Biochemist: The target is an Activator of Hsp90 ATPase 1 family protein: MYSTLRYTLESNGTTYENDNINASLLVELISNLELQEFVVLQPSELVEGSMYMQAAALEEPGQMVAEIRLQEGEDGFRHYSCRTTDTTGIIQWFLDYWGKQQLPQLESWQDITHEFD

The starting antibody Fv, numbered sequentially along each chain, is: VH: QVQLVQSGAEVKKPGASVKVSCKASGYTFTLDFINWVRQAPGQGLEWMGWINPSRGKTNYAQKVQGRVTMTADTSTSTAYMDLRSLRSDDTAVYYCARQVLFANLYLIGVWGQGTTVTVSS VL: DIVMTQTPLSLSVTPGQPASISCKSSQSIVESDGDTYLYWYLQKPGQPPQLLIYKVSKRASGVPDRFSGSGSGTDFTLKISRVEAEDVGIYYCMQLKDKRITFGQGTKVEIK

A model of the two together, with the target as the first chain:
């Protein structure tokens, strides 16, 4: 169905090409994120308007952040962020984004676009 | 696997311009800033500015304000630094460096190999 | 812009002995988010700078634990508990505040 859609995954300087990405890798990398580590998952074309999804561990114990960037117009974007202690929820968001091309519901996410000015 | 590969050495005369390229691979080019830093022979590191490739926004060091233009081509994942009205004291090695923005990490750990620019009469 | 002043500018160390490098900023470099973006780099001859320490005290991946950073406000220190031959080069502190960067003038470390 998306035979031309490909993903790349970056984890702390390592890049996984599309053929090396699978559900167990996403679960492993996100479950084992440590302070200052992160993952970035990028599709080769927009997924429901999104350019990529990313996640990181934060300094506060157990706290993580997931972020998603949406294209806005030809040259712009909106950037959303969600802080949570629910690692399983973040994993499910990544699996849905990668496996089903579905975005999280962003209504409760914080719009942090202004931090990129 | 995250890499920044820069264009080759340049020899220029005073008054000319130079454009150094920095091709990124192994990460999403529009995620992060590209910084430009130079180092004159036997001298320390001097920040020149950054570009945000996703928006084309730039921030330049005062010393080069008015003489520098930083651009990015997202279709080729390549950043450019164009320095005009060259003087002999612009002789330096020019580096590009990735600034990771996510989660306020601001890791600046991946650097290009450097591009030597020599300005001589 | 914020001036970063390193001392000493040159340091000659017997292998296995400690080394300490100071970096002072002309004003506080604490960001509005409460974090301090202070870095230490090692530049070996003919190479680009290599990140050792970020956010004052955090070691970059692969950096040996003999390197440690400390400090706050305007006064920062890099310590090498036991200097090895591979540690020779020029050390730079770097600050990032208000999206702008400045470097210290560098400290040359060599083995005597």
């Amino acid at each position: 169905m998306y035979s031309t859609l490909r993903y790349t995954l970056e984890s702390n300087g390592t890049t996984y090409e599309n053929d090396n990405i699978n559900a167990s890798l996403l679960v492993e990398l996100i479950s084992n994120l440590e302070l200052q580590e992160f993952v970035v998952l990028q599709p080769s074309e927009l997924v429901e308007g999104s350019m990529y999804m990313q996640a990181a561990a934060l300094e506060e114990p157990g706290q993580m952040v997931a972020e998603i960037r949406l294209q806005e117009g030809e040259d712009g974007f909106r950037h959303y962020s969600c802080r949570t202690t629910d690692t399983t929820g973040i994993i499910q968001w990544f699996l849905d984004y990668w496996g089903k091309q579905q975005l999280p519901q962003l209504e409760s996410w914080q719009d942090i676009t202004h931090e990129f000015d | 696997q995250v890499q920044l590969v820069q264009s080759g050495a340049e020899v220029k005369k005073p008054g000319a311009s130079v454009k150094v390229s920095c091709k990124a691979s192994g990460y999403t080019f529009t995620l992060d800033f590209i910084n430009w830093v130079r180092q004159a022979p036997g001298q320390g590191l001097e920040w020149m500015g950054w570009i945000n490739p996703s928006r084309g926004k730039t921030n330049y060091a005062q010393k080069v304000q008015g003489r520098v233009t930083m651009t990015a081509d997202t279709s080729t994942s390549t950043a450019y630094m164009d320095l005009r009205s060259l003087r002999s004291d612009d002789t330096a090695v020019y580096y590009c460096a990735r600034q990771v923005l996510f989660a306020n990490l601001y890791l600046i750990g991946v650097w290009g190999q450097g591009t030597t620019v020599t300005v001589s009469s | 812009d914020i001036v970063m002043t390193q001392t000493p500018l040159s340091l000659s160390v017997t292998p296995g002995q400690p080394a300490s490098i100071s970096c002072k900023s002309s004003q506080s470099i604490v960001e509005s988010d409460g974090d301090t973006y202070l870095y230490w780099y090692l530049q070996k001859p003919g190479q680009p700078p290599q990140l050792l320490i970020y956010k004052v005290s955090k070691r970059a991946s692969g950096v040996p634990d003999r390197f440690s950073g400390s400090g706050s406000g305007t006064d920062f220190t890099l310590k090498i508990s036991r200097v090895e031959a591979e540690d020779v080069g020029i050390y730079y502190c770097m600050q990032l505040k208000d999206k702008r960067i400045t470097f210290g003038q560098g400290t040359k470390v060599e083995i005597k």

Structural biologist: All structures and outcomes here come from comparing computed predictions, not from measurements.

Biochemist: With H: and L: marking the heavy and light chains, and target residues unprefixed, does H:L101I + H:Y106V bind more or less avidly?

Structural biologist: More avidly, by prediction, so it becomes the parent sequence. H:I101 rests against F116 as leucine did, and neither residue at H:106 makes steady contact. Elsewhere, hydrogen bonds appear to R69, F77 and E67, perhaps because the loops settle differently.

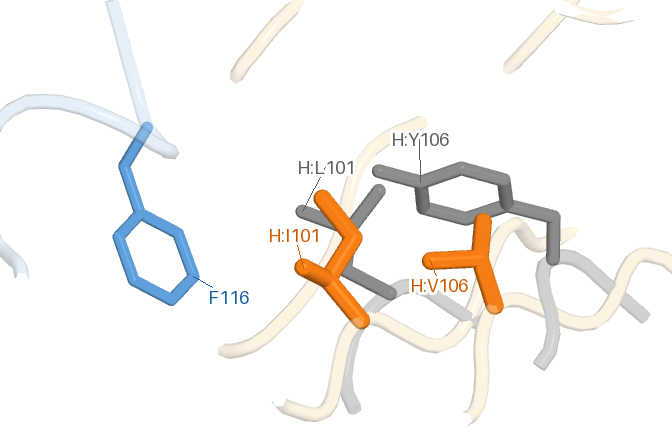
H:L101I + H:Y106V with target F116, showing old side chains in gray, new ones in orange and target residues in blue. The close-ups each come from a single predicted structure, whose polar contacts are dashed; a bond that most other predictions lack is treated as absent in the text.

Biochemist: Which way does binding move with H:N104K + H:L105S?

Structural biologist: Sharply downward in the prediction, so the parent sequence stays. H:N104 grazes L58, E59 and R83, while H:L105 lies against Q36. The candidate cannot be placed reliably, so lost leucine packing is only a possible cause.

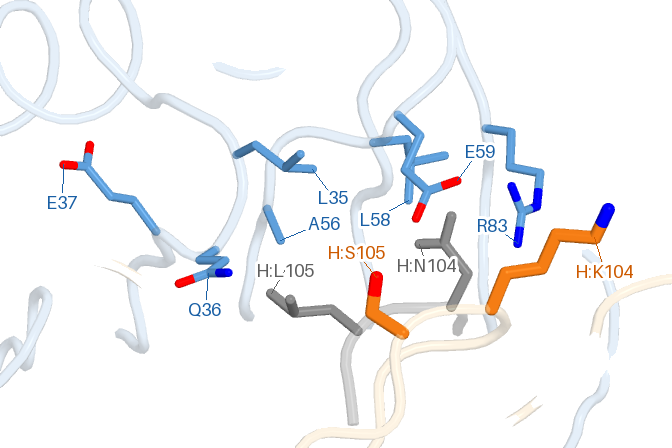
H:N104K + H:L105S with target Q36, L58, E59 and R83.

Biochemist: In your opinion, does H:K57S + H:R98G + L:R59Y bind more poorly or more strongly?

Structural biologist: More poorly, as modelled, and it is dropped. Serine gives up H:K57's packing against D117, and glycine removes H:R98's salt bridge to E10; either residue at L:59 merely brushes Q36. Despite a new salt bridge from H:D32 to R69, removing two positive side chains beside target acids plausibly hurts.

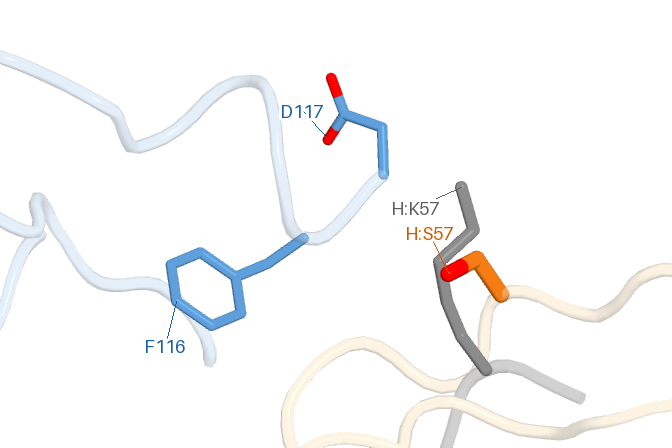
H:K57S with target F116 and D117.

Biochemist: What is the expected outcome of H:T30V + H:F102D + H:L105T?

Structural biologist: Binding is predicted to be greatly impaired, so none is kept. In the parent sequence, H:T30's backbone bonds to R69, H:L105 meets Q36, and H:F102 nestles among F38, Q54, A55, A56 and V65. No dependable pose emerges for the candidate, but burying aspartate in that largely nonpolar patch could be costly.

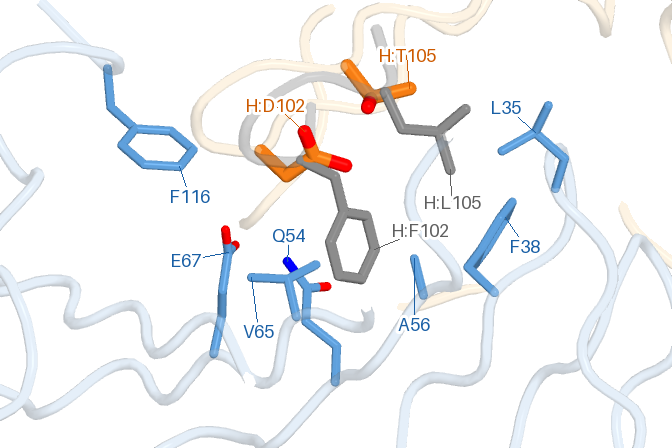
H:F102D + H:L105T laid onto the parent sequence's pose, with target F38, Q54, A56 and V65.

Biochemist: Does H:L31I + L:D35Y + L:K58L bind less or more avidly?

Structural biologist: More avidly, the prediction says, and all three carry forward. H:I31 keeps leucine's contacts with Y52 and R69 and adds V40. L:Y35 removes a negative charge near E59 and hydrogen-bonds to E60, probably easing repulsion. L:L58 leans on E59 as lysine did. Their separate contributions are unresolved here.

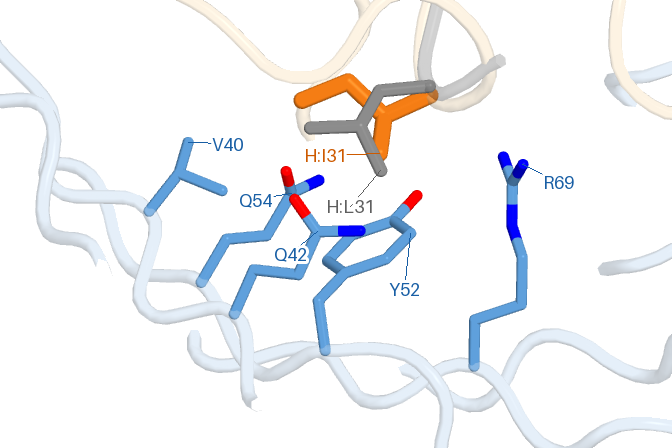
H:L31I with target V40, Y52 and R69.

Biochemist: In which direction does H:V106Y take binding?

Structural biologist: Downward, as computed, so valine stays. Tyrosine gains a hydrogen bond to E115 where valine has no steady contact, but packing against E10, F77 and V65 disappears elsewhere. The larger residue may shift how the antibody sits, costing more than one bond repays.

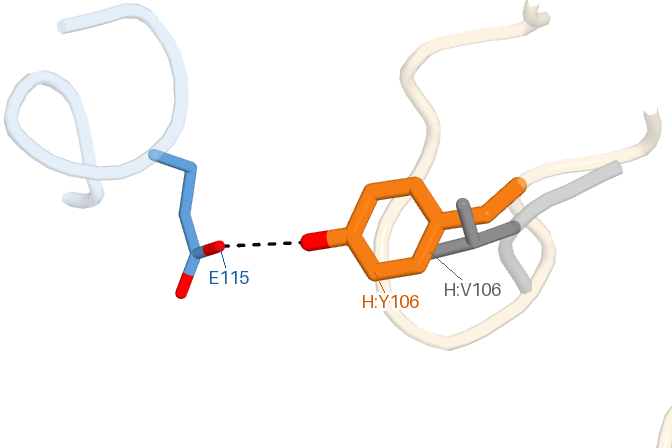
H:V106Y with target E115.

Biochemist: Would you expect H:I31L to bind more strongly or more poorly?

Structural biologist: More poorly, by prediction, so isoleucine remains. Both isomers touch V40 and Y52 here, but leucine loses the backbone hydrogen bond to R69, and H:A103 leaves V65. Isoleucine's branching close to the backbone may hold CDR-H1 in a more suitable shape.

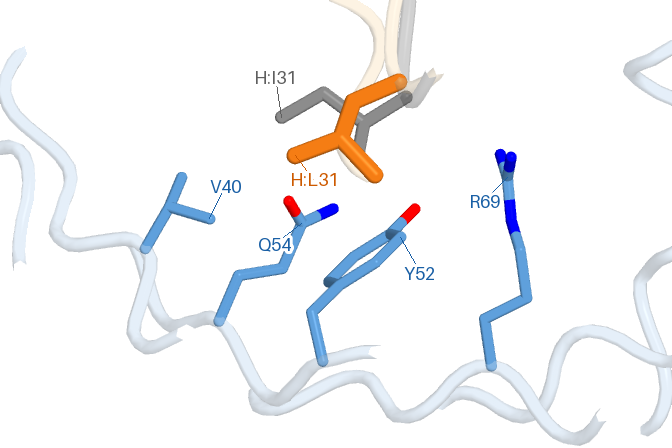
H:I31L with target V40, Y52 and R69.

Biochemist: How should H:G26A compare with the parent sequence?

Structural biologist: Predicted binding is comparable, and glycine is retained. This CDR-H1 position hydrogen-bonds to T15 through its backbone, which alanine also does, so the added methyl seems to matter little.

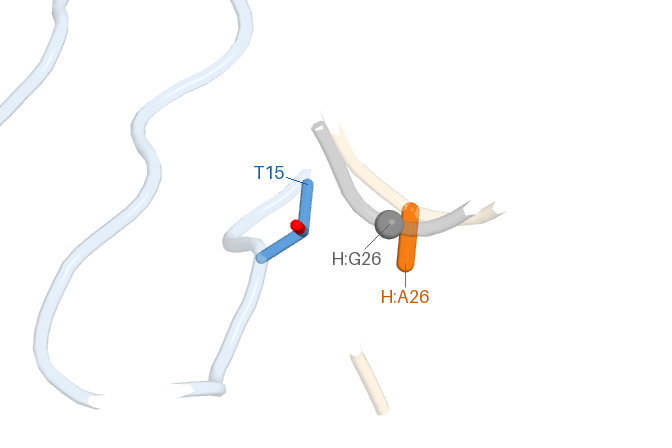
H:G26A with target T15.

Biochemist: Is H:G26Q + H:R98F + H:F102K a more or less avid binder?

Structural biologist: Less avid in the prediction, so it is set aside. H:Q26 loses the T15 hydrogen bond, and H:F98 cannot replace the E10 salt bridge. H:K102 still lies along F38, Q54 and A56, presumably using its long hydrocarbon stem, and bonds to Q54. No single substitution can be blamed.

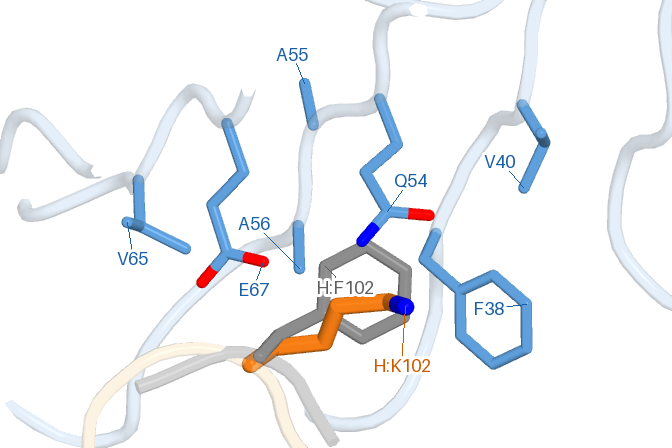
H:F102K with target F38, Q54 and A56.

Biochemist: What direction of change follows H:S54A + H:R55N?

Structural biologist: Upward: modelled binding improves, giving a new parent sequence. Both CDR-H2 positions stay against F77. Asparagine trades arginine's D117 salt bridge and F77 backbone bond for a hydrogen bond to the F116 backbone. A shorter polar group may fit better here, though alanine could also contribute.

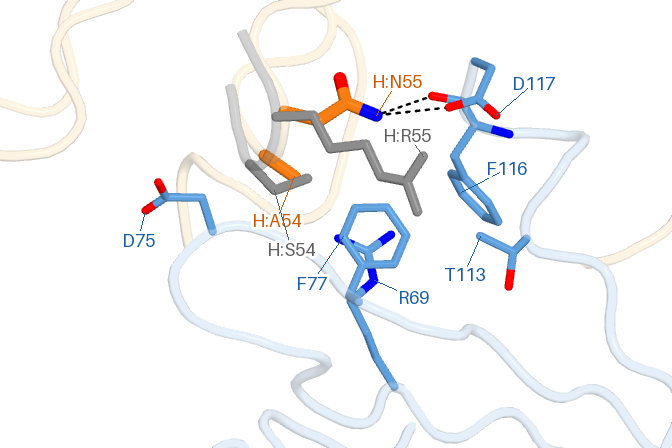
H:S54A + H:R55N with target F77, F116 and D117.

Biochemist: What is your view of H:T30V + H:F33Y, weaker or stronger?

Structural biologist: Weaker, as predicted, so neither is adopted. H:V30 preserves threonine's backbone bond to R69, but H:Y33 only skims F116, where phenylalanine packs. L:K99 also loses its H114 bond and E115 packing, bonding to the E115 backbone instead. The extra hydroxyl may disturb this corner, although valine could share responsibility.

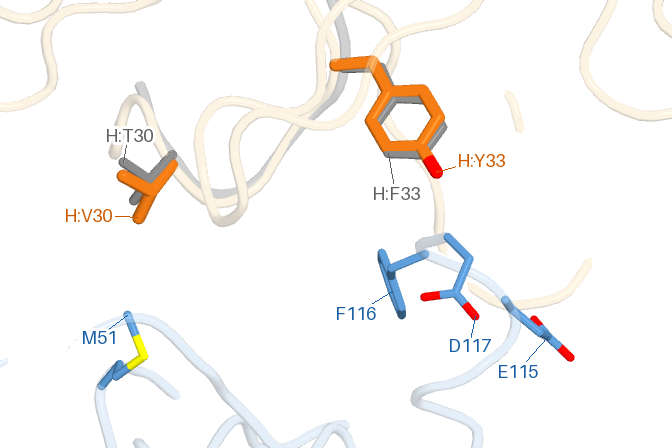
H:T30V + H:F33Y with target E115, F116 and D117.

Biochemist: What do you expect from H:F33Y + L:L58Y?

Structural biologist: Impaired binding is predicted, leaving the parent sequence unchanged. H:Y33 keeps F116 this time and bonds to the E115 backbone, while L:Y58 adds L35 to the existing E59 contact. L:K99 loses its packing against E115, but the contacts do not readily explain the decline.

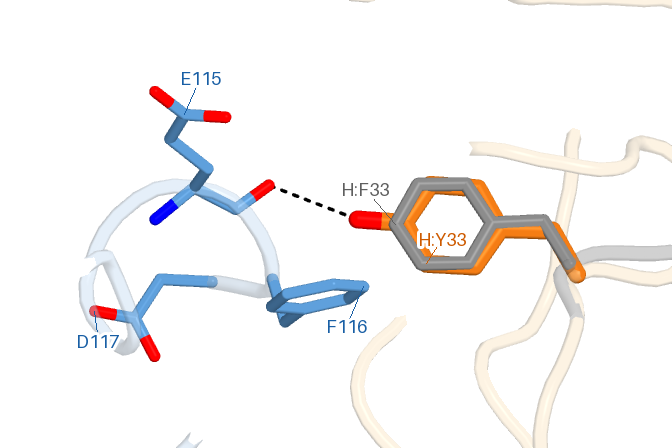
H:F33Y with target E115, F116 and D117.

Biochemist: Does H:I31P + H:F33Y hold the target more or less avidly?

Structural biologist: Far less avidly, as modelled, and it is discarded. H:Y33 again meets F116 and bonds to E115. Proline keeps Y52 but loses V40, and neighbouring H:T30 loses its backbone bond to R69. Proline's constrained ring may distort CDR-H1, though it is not tested alone.

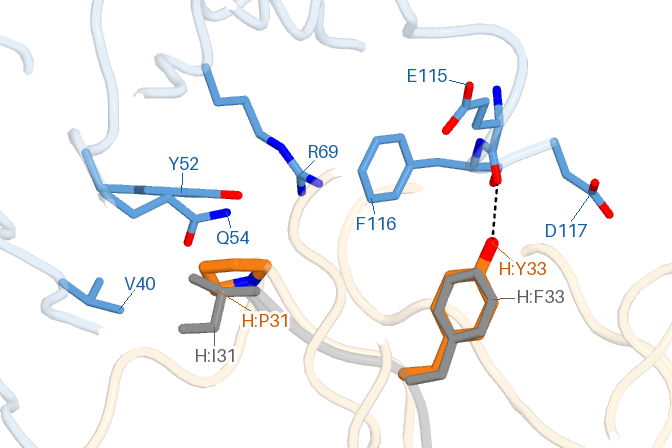
H:I31P + H:F33Y with target V40, Y52, R69 and F116.

Biochemist: Which way does H:F102I shift binding?

Structural biologist: Upward in the prediction, so it joins the parent sequence. Isoleucine retains F38, Q54 and A56 and exchanges A55 for E67, while H:L105 now reaches F38. This patch apparently needs no aromatic ring, and a compact hydrophobic residue may let CDR-H3 settle closer.

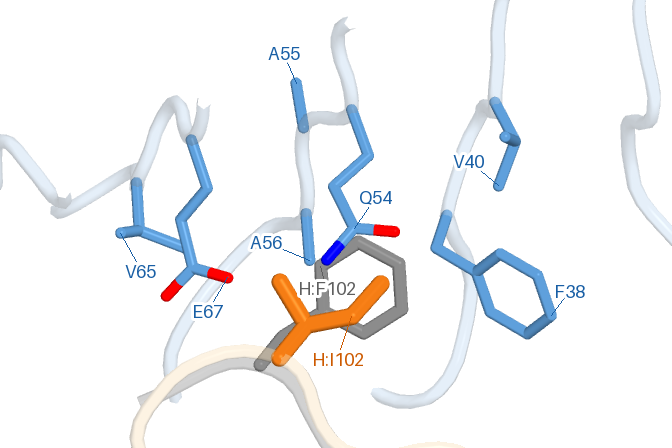
H:F102I with target F38, Q54, A56 and E67.

Biochemist: Do you think H:F29L binds more poorly or more strongly?

Structural biologist: More strongly, by prediction, and it is kept. Neither residue steadily touches the target, and H:I31 actually loses its V40 packing, so the contacts offer no explanation. An internal adjustment of CDR-H1 is conceivable.

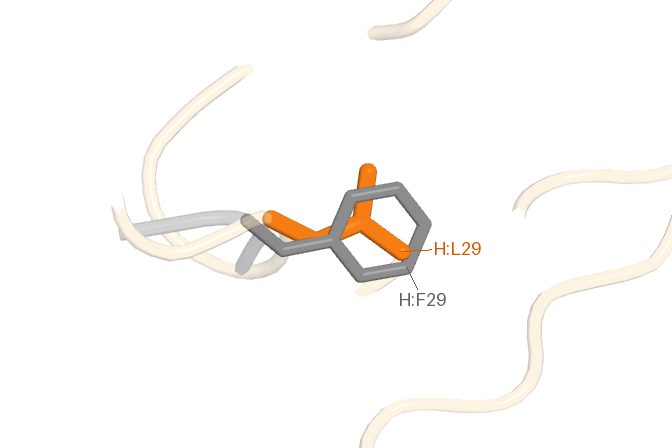
H:F29L, with no target residue close enough to be drawn.

Biochemist: Which candidate is best overall?

Structural biologist: The one combining H:F29L + H:L31I + H:S54A + H:R55N + H:L101I + H:F102I + H:Y106V + L:D35Y + L:K58L. Its interface is confidently modelled, and it is predicted to bind far better than the start: VH: QVQLVQSGAEVKKPGASVKVSCKASGYTLTIDFINWVRQAPGQGLEWMGWINPANGKTNYAQKVQGRVTMTADTSTSTAYMDLRSLRSDDTAVYYCARQVIIANLVLIGVWGQGTTVTVSS VL: DIVMTQTPLSLSVTPGQPASISCKSSQSIVESDGYTYLYWYLQKPGQPPQLLIYKVSLRASGVPDRFSGSGSGTDFTLKISRVEAEDVGIYYCMQLKDKRITFGQGTKVEIK

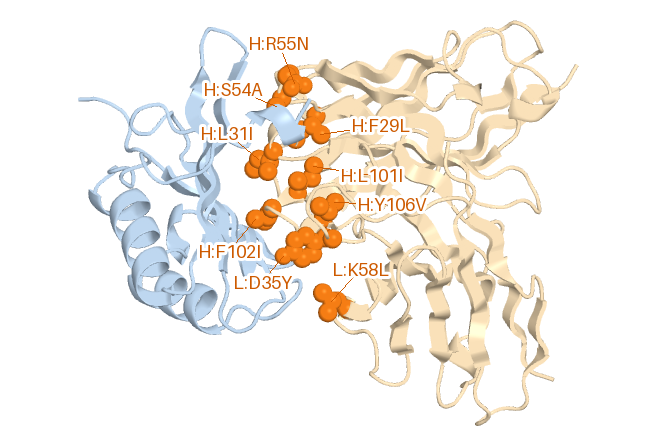
The final complex, with the target pale blue, the binder pale orange and side chains that differ from the start as orange spheres.

Biochemist: So what does this target want from a binder?

Structural biologist: The predictions favor a hydrophobic CDR-H3: H:I102 against F38, Q54 and A56, H:I101 against F116, and H:L105 against Q36 and F38, with valine rather than tyrosine at H:106. In CDR-H1 they favor H:I31 beside Y52, H:F33 beside F116 and leucine at H:29, along with backbone hydrogen bonds to T15 and R69.

Around that core, the favored design meets target acids with positive or neutral partners: H:R98 at E10, H:K57 at D117 and L:Y35 at E60. The compact H:A54 and H:N55 cover F77.

The predictions argue against leucine at H:31 and, on evidence from combined substitutions only, against proline there, charge at H:102, small polar residues at H:105, tyrosine at H:33 and loss of H:R98. An added hydrogen bond is no assurance of better predicted binding, especially when packing is lost elsewhere.